Q: An arginine on one helix of the target meets both chains of this antibody Fv. The target is an acylphosphatase from Synergistales, with the sequence: MMPLKEAYVRVSGIVQGVGYRWQAIQKAESLGLKGWIRNRPDGDVDAILQGEETAVMDMIDWMRKGPPHAVVRNVSVQWSFPVNLFEDFRIRGY

The starting binder is: VH: QVQLQESGPGLVKPSETLSVTCTVSGGSISSISNYWGWIRQPPGKGLEWIGSIYSFEITRYNPSLKSRVTISVDTSKNQFSLKLSSVTAADTAVYYCARGYFEVVGGFVNINNDPLDHWGQGTLVTVSS VL: DIQMTQSPSTLSASVGDSVTITCRASQSIKDDLAWYQQKPGKAPKLLIYKASDLQSGVPSRFSGSGSGTEFTLTISSLQPDDFATYYCQQLFGYPYTFGQGTKLEIK

Predicted starting complex, target first:
Amino acid sequence: MMPLKEAYVRVSGIVQGVGYRWQAIQKAESLGLKGWIRNRPDGDVDAILQGEETAVMDMIDWMRKGPPHAVVRNVSVQWSFPVNLFEDFRIRGY
Amino acid sequence: QVQLQESGPGLVKPSETLSVTCTVSGGSISSISNYWGWIRQPPGKGLEWIGSIYSFEITRYNPSLKSRVTISVDTSKNQFSLKLSSVTAADTAVYYCARGYFEVVGGFVNINNDPLDHWGQGTLVTVSS
Amino acid sequence: DIQMTQSPSTLSASVGDSVTITCRASQSIKDDLAWYQQKPGKAPKLLIYKASDLQSGVPSRFSGSGSGTEFTLTISSLQPDDFATYYCQQLFGYPYTFGQGTKLEIK
Repeated sequence: MMPLKEAYVRVSGIVQGVGYRWQAIQKAESLGLKGWIRNRPDGDVDAILQGEETAVMDMIDWMRKGPPHAVVRNVSVQWSFPVNLFEDFRIRGY
Repeated sequence: QVQLQESGPGLVKPSETLSVTCTVSGGSISSISNYWGWIRQPPGKGLEWIGSIYSFEITRYNPSLKSRVTISVDTSKNQFSLKLSSVTAADTAVYYCARGYFEVVGGFVNINNDPLDHWGQGTLVTVSS
Repeated sequence: DIQMTQSPSTLSASVGDSVTITCRASQSIKDDLAWYQQKPGKAPKLLIYKASDLQSGVPSRFSGSGSGTEFTLTISSLQPDDFATYYCQQLFGYPYTFGQGTKLEIK
């Protein structure tokens, strides 16, 4: 069993109002990931991704692309040890 | 300046495990601003990405090889290694190790631009009975 | 997988010529493309990243352009040292694939 990984991810660009979070939920669920995704007041999207290392990396790769109408300019990642385990992946408020 | 050097056995028998080690000098293998990759080139043919290892011991492997490949790091020796199991003649190639980099801002890694900017000289591994 | 197709496979040219090598992606990769030069018996060397950004220490006669699915590497005023095989690599989507290579032969 691969160890559980956790990443905080921040995405900048034209990433709000383009279906980003909705498609992100579908992708994260297909990868078995837990955590959350949210819109930030500054126009960015951020997320916590918790799961198997390959799944987390696949999700980050998807986040670099986004849905068809998104324009992703930057993806920044900070890895951490998972302290609080999530039970699902959901949209969160700021 | 960072330098990379591959070392390995040169000859491996079919069905056995191919093992190549990359020794890094002039930089730390533990840097969060870098990732470390393996690429191979069959004689007279093109380049194939095998896999990479990132900080926090995260790996990605080419799906075509994923069931047979392992990349690992030995920080005490400043080395990373490739193991490829169950080899056949199709695995005969020059094996290169390489360094990629990430921009780091405030402890965050930007993953938007990760070209392989330093390469080892390569080592030929032949799979033959 | 994103396929990267280079053309031509082999190119012959004289010193002083300007040559162009093309790389085509099977789907849009935005500008996430690198170019490498490989001389016989040597490791590849990074020339261009982000489709058009020149790596430090690379002569300015090398230039890259393109975005989406079509990319070019141009070498102006070809020098004898430019005899090599050139590879593109997409860095947009896993797995990060290379083109099959273009061999530049100097007449």

How do the two fit together?

A: Every structure and effect here comes from computational prediction, with no binding measurements behind it. Residues marked HC or LC belong to the binder's heavy or light chain and all others to the target, numbered sequentially along each chain. The arginine, Arg64, forms a salt bridge with LC Asp32. HC CDR-H3 pairs backbone to backbone with the strand bearing Val75 and Val77, while CDR-H2 covers Met57 and Trp79. Each mutant is compared with the parent sequence, the best design up to that point.

Q: In CDR-L3, LC Phe92 rests against Lys65 and hydrogen-bonds to Arg64 through its backbone, while LC Tyr94 grazes Asp58 and Asp61. Does LC F92M/Y94V improve binding, or is it a liability?

A: It's a predicted liability, with no reliable binding pose. Methionine may cover the lysine's hydrocarbon stem less well than a flat ring, though either mutation could be responsible.

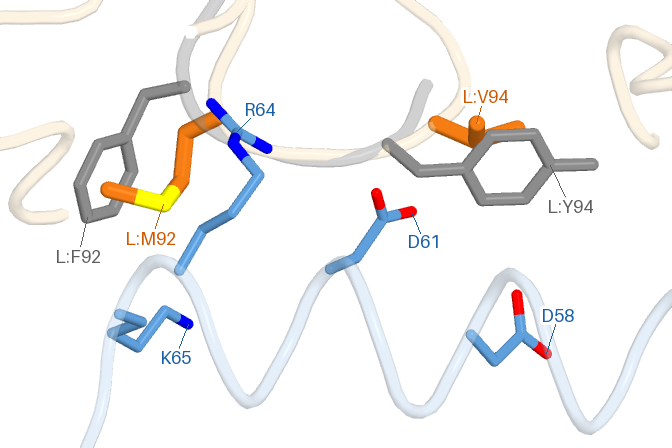
LC F92M/Y94V near Asp58, Asp61, Arg64 and Lys65, with old side chains gray, new ones orange and target residues blue. Throughout, dashed lines are the polar contacts of just the one model drawn; the description keeps to bonds found in a majority of the models.

Q: HC Ile58 lies against Met57 and Trp79, and the LC Leu91 backbone bonds to Arg64. Which way does affinity move with HC I58L/LC L91E?

A: Sharply downward, in the prediction, and the pose becomes uncertain. Leucine branches differently from isoleucine, and glutamate may be costly to bury, even near an arginine.

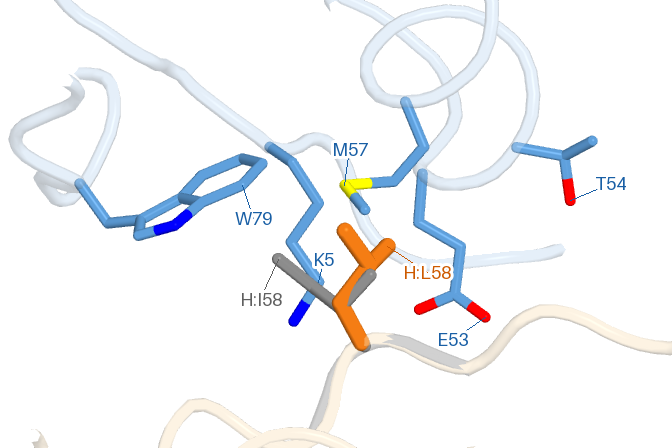
HC I58L near Met57 and Trp79, overlaid on the parent's pose.

Q: HC Phe108 sits on Tyr8, Ser76, Val77 and Gln78, and LC Tyr96 skims Asp61. Which binds more tightly, HC F108Y/LC Y96W or the parent sequence?

A: The parent is predicted to, by far. The mutant has no dependable pose; both mutations add bulk, perhaps where there is little room.

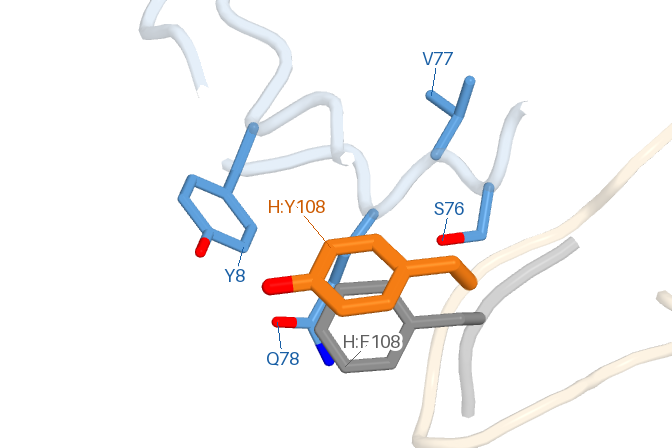
HC F108Y near Tyr8, Ser76 and Gln78, overlaid on the parent's pose.

Q: Say we engineer in HC I58V/LC Y94W, changing the isoleucine on Met57 and Trp79 and the tyrosine beside Asp58 and Asp61. Gain, loss or no real change?

A: A large predicted loss, with no clear docking. Valine may underfill the hydrophobic patch, or tryptophan may crowd the helix.

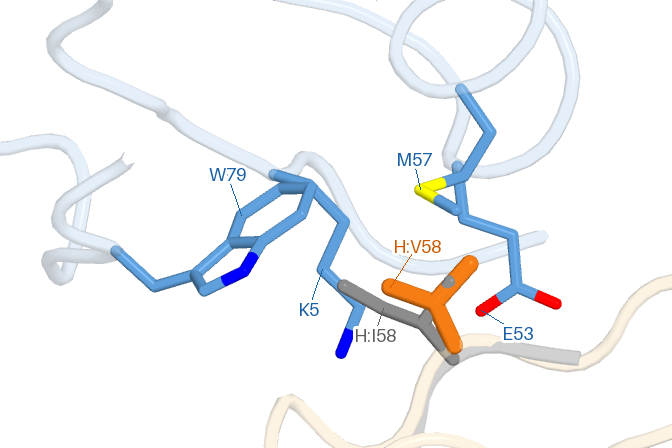
HC I58V near Met57 and Trp79, overlaid on the parent's pose.

Q: HC Gly107 brushes Val77 and Gln78, and HC Asn110 brushes Asn74, Val75 and Ser76. Would HC G107H/N110Q make a stronger or weaker binder?

A: A much weaker one is expected, and its placement is unreliable. Losing glycine's flexibility or lengthening the amide could distort CDR-H3 along the strand.

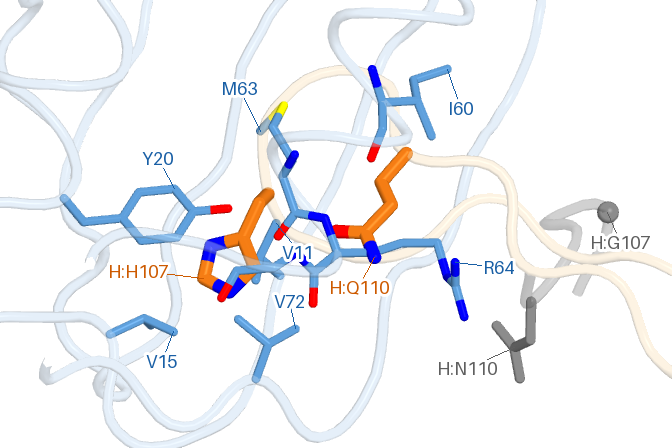
HC G107H/N110Q overlaid on the parent's pose, with target residues including Arg64, Lys65 and Val72.

Q: HC Ile111 contacts Arg64 and Val77, and its backbone bonds to Arg64 and Val75. HC Phe108 lies over the strands at Tyr8. How does HC F108Y/I111V look?

A: Poor: predicted binding deteriorates, leaving no trustworthy pose. Both mutants containing HC F108Y lose, so the hydroxyl is suspect, but valine also removes a carbon from between helix and strand.

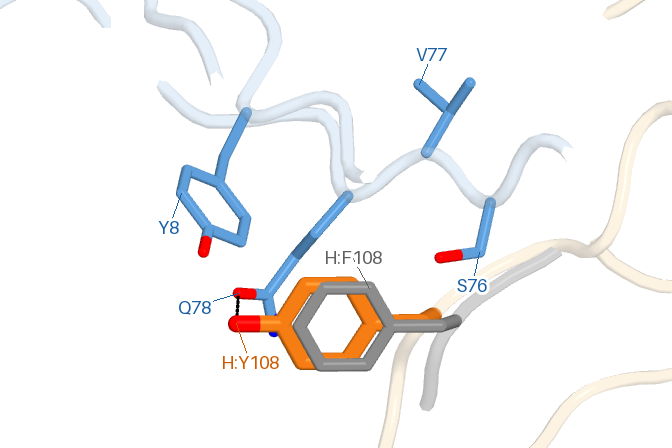
HC F108Y beside Tyr8, Ser76, Val77 and Gln78.

Q: Does HC G107Q/I111N help or hurt? It replaces the glycine near Gln78 and the isoleucine against Arg64 and Val77.

A: It hurts badly in the prediction, and no convincing complex forms. Asparagine probably suits that greasy gap poorly, and the loop again loses its glycine.

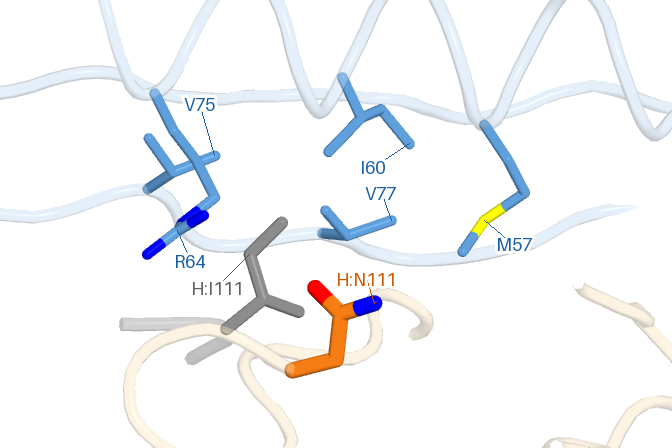
HC I111N near Arg64, Val75 and Val77, overlaid on the parent's pose.

Q: HC Asn110 lightly touches the strand at Asn74, and LC Leu91 offers Arg64 a backbone bond. Where does affinity go with HC N110K/LC L91M?

A: Modelled affinity falls steeply, and the pose is unresolved. Lysine may be too long here, with a charge unwelcome near Arg73; methionine's share is unknown.

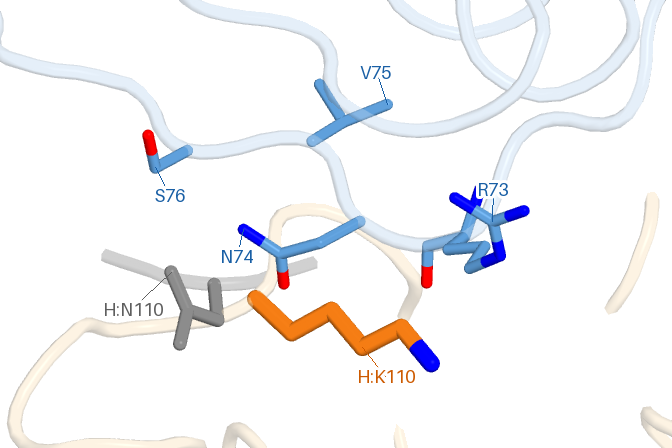
HC N110K near Arg73, Asn74 and Ser76, overlaid on the parent's pose.

Q: HC Ser33 in CDR-H1 has no steady contact, and LC Lys30 in CDR-L1 just reaches Arg64, Lys65 and Val72. Which binds more tightly, HC S33A/LC K30R or the parent?

A: The mutant is predicted to, and it becomes the parent sequence. LC Arg30 hydrogen-bonds to the Arg64 backbone, while HC Ala33 makes no steady contact. HC Thr59 gains a backbone bond to Glu53, and HC Tyr54 comes off Met57. Arginine's reach and extra hydrogen-bond donors plausibly help, though the alanine may contribute indirectly.

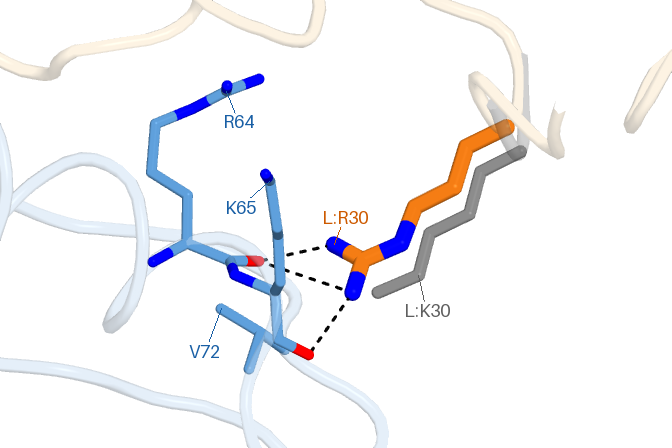
LC K30R beside Arg64, Lys65 and Val72.

Q: HC Phe56 leans on Trp79, Ser80 and Phe81, and LC Arg30 holds the Arg64 backbone. Gain or loss with HC F56T/LC R30S?

A: A heavy computed loss, without a credible pose. Serine is probably too short for the arginine's bond. Whether the missing ring matters can't be judged from this pair.

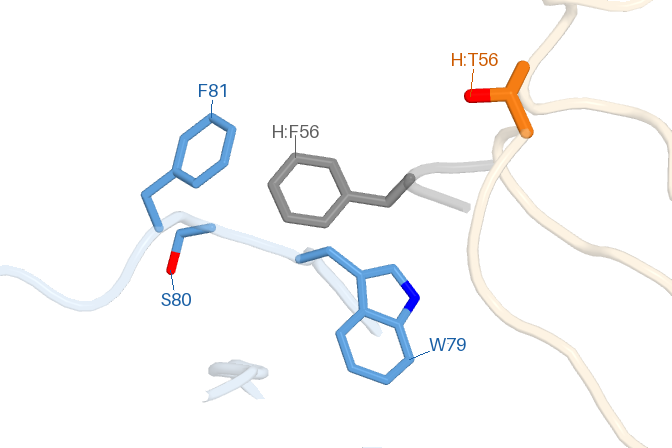
HC F56T near Trp79, Ser80 and Phe81, overlaid on the parent's pose.

Q: In this parent, HC Phe108 covers Tyr8, Ser76 and Gln78, and HC Asn110 packs against and hydrogen-bonds to Asn74. Is HC F108V/N110S stronger or weaker?

A: Far weaker, as modelled, with the docking in doubt. Both shorter side chains may fail to reach across the strand.

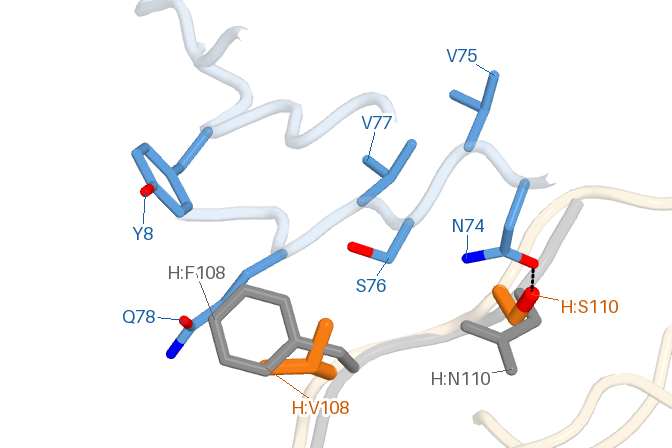
HC F108V/N110S beside Tyr8, Asn74, Ser76 and Gln78.

Q: HC Val109 pairs its backbone with Val77, and HC Asn112 now only grazes Asn74. How does HC V109Y/N112S look?

A: Very poor for predicted binding, and no firm pose emerges. Tyrosine can make the same backbone bond, but its ring may push the strands apart. The serine could also matter.

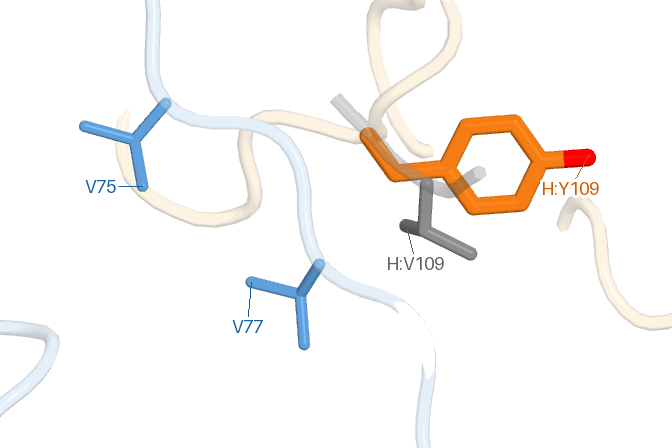
HC V109Y near Val75 and Val77, overlaid on the parent's pose.

Q: HC Thr59 has two hydrogen bonds to Glu53, one through its backbone, and LC Arg30 bonds to the Arg64 backbone. Is HC T59N/LC R30K an improvement or a liability?

A: A serious predicted liability, with an uncertain pose. The starting design docks with that lysine, so suspicion also falls on losing the threonine hydroxyl, a good partner for a carboxylate.

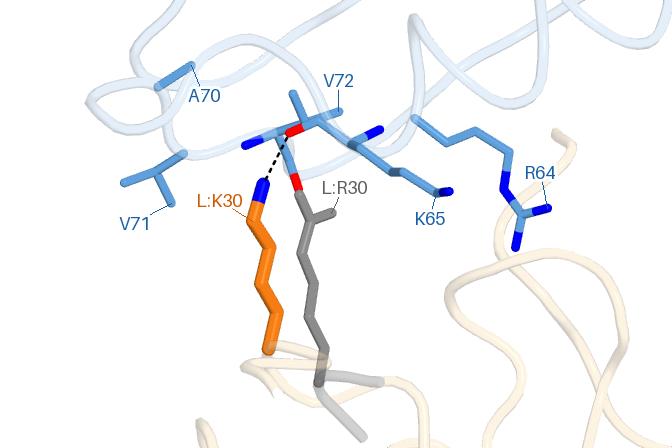
LC R30K beside Arg64, Lys65 and Val72.

Q: HC Asn113 sits at the fringe of Arg64, and LC Tyr94 at the fringe of Asp61. Which direction does affinity take with HC N113G/LC Y94S?

A: Upward, by prediction, so both mutations join the parent sequence. The new residues touch the same partners just as lightly, and HC Tyr54 returns to Met57. Smaller side chains may let the loops settle, but the contacts don't establish that.

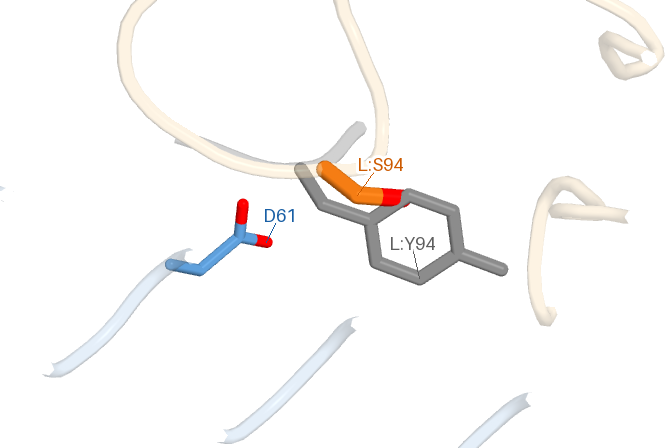
LC Y94S beside Asp61.

Q: HC Phe108 contacts Tyr8, Ser76, Val77 and Gln78, whereas HC Asp114 has no regular target partner. Which binds more tightly, HC F108L/D114N or the parent?

A: The parent, by a wide predicted margin; the mutant can't be placed reliably. Leucine offers less surface, but the aspartate's charge might also support the shape of CDR-H3.

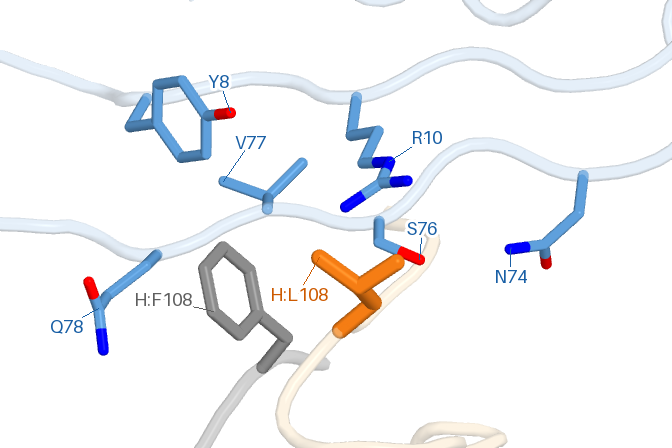
HC F108L near Tyr8, Ser76 and Gln78, overlaid on the parent's pose.

Q: HC Glu57 skims Lys5 and Glu53, and LC Leu91 now only brushes Arg64. Say we introduce HC E57Y/LC L91Y: gain or loss?

A: A large predicted loss, although it still docks. HC Tyr57 grazes the same residues plus Phe81, the LC Tyr91 backbone bonds to Arg64, and HC Asn112 bonds to Arg64 and Asn74. HC Phe56 loses its contacts with Lys5, Trp79 and Ser80. Removing a negative charge near Lys5 may cost something; the added hydrogen bonds evidently bring no net benefit.

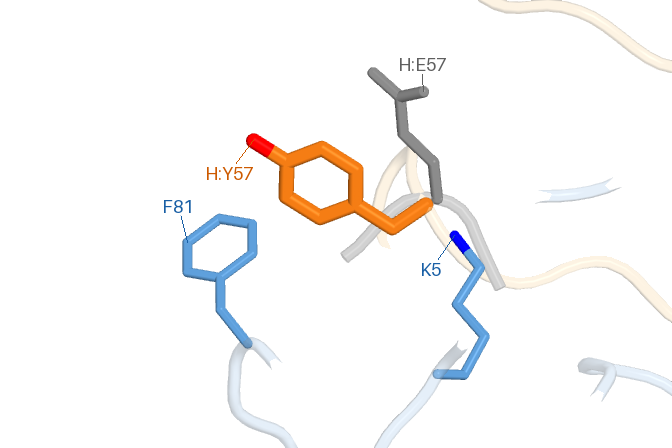
HC E57Y beside Lys5 and Phe81.

Q: In the parent, HC Phe56 rests on Trp79, Ser80 and Phe81, its backbone bonded to Lys5, and HC Phe108 spans Tyr8 and Ser76 through Gln78. Would HC F56S/F108L be stronger or weaker?

A: Stronger, in the prediction, and it takes over as the parent sequence. HC Ser56 has no steady contact, HC Leu108 keeps Tyr8, Ser76 and Gln78, and LC Lys50 comes close to the like-charged Arg64. These contacts don't explain the gain. Neither ring appears essential, which points to HC D114N and LC R30S as likelier culprits in the earlier pairs, though context may matter.

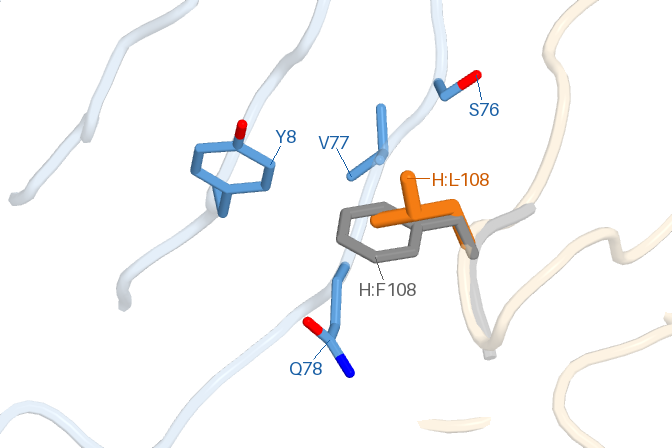
HC F108L beside Tyr8, Ser76, Val77 and Gln78.

Q: HC Tyr101 in CDR-H3 has no lasting target contact, and LC Gly93 lightly touches Asp61. How does HC Y101R/LC G93S look?

A: Promising: predicted binding improves, and both mutations are kept. HC Arg101 has no steady contact either, and LC Ser93 still only grazes Asp61. Any benefit is probably indirect, perhaps through loop shape.

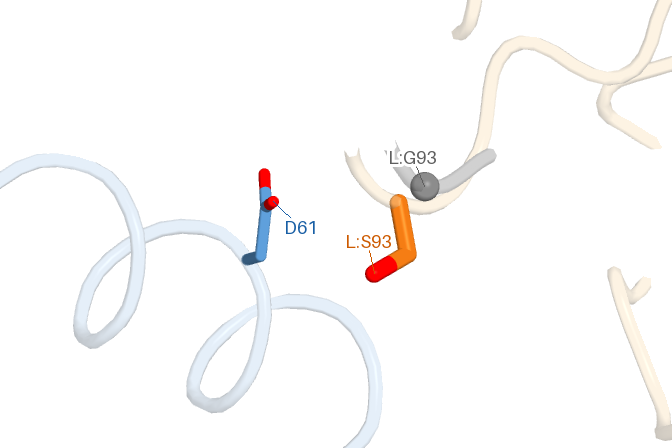
LC G93S beside Asp61.

Q: Which design comes out best overall?

A: That one, with a confidently modelled interface and far better predicted binding than the start. It carries HC S33A/F56S/Y101R/F108L/N113G and LC K30R/G93S/Y94S: VH: QVQLQESGPGLVKPSETLSVTCTVSGGSISSIANYWGWIRQPPGKGLEWIGSIYSSEITRYNPSLKSRVTISVDTSKNQFSLKLSSVTAADTAVYYCARGRFEVVGGLVNINGDPLDHWGQGTLVTVSS VL: DIQMTQSPSTLSASVGDSVTITCRASQSIRDDLAWYQQKPGKAPKLLIYKASDLQSGVPSRFSGSGSGTEFTLTISSLQPDDFATYYCQQLFSSPYTFGQGTKLEIK

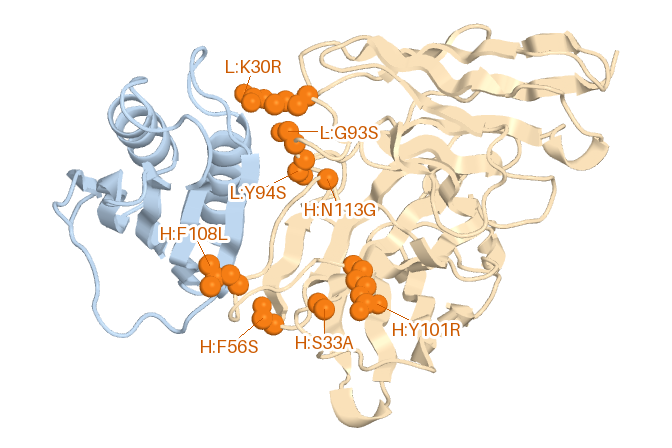
The final complex, with the target pale blue, the binder pale orange and side chains that differ from the start as orange spheres.

Q: What does this target want from a binder?

A: The predictions favor a binder that surrounds Arg64, with a salt bridge from LC Asp32, backbone bonds from LC Leu91 and Phe92, and nonpolar cover from LC Phe92 and HC Ile111. They favor arginine at LC position 30, which ends up bonded to the Lys65 backbone, and small polar residues near Asp61, where LC Ser94 bonds through its backbone.

Along the strand, they favor backbone pairing from HC Val109 and Ile111 to Val77 and Val75, a short amide at HC Asn110 for Asn74 and Ser76, and a hydrophobe such as HC Leu108 over Tyr8. In CDR-H2, HC Ile58 covers Met57 and Trp79, HC Tyr54 adds to the packing on Met57, HC Thr59 bonds to Glu53, and HC Arg60 pairs with Asp58 and Asp61.

They disfavor extra bulk in the strand-pairing part of CDR-H3, trimming or reshaping the two isoleucines, and replacing HC Thr59, HC Asp114 or LC Leu91. All mutations come in pairs, so each preference at a single position remains an inference.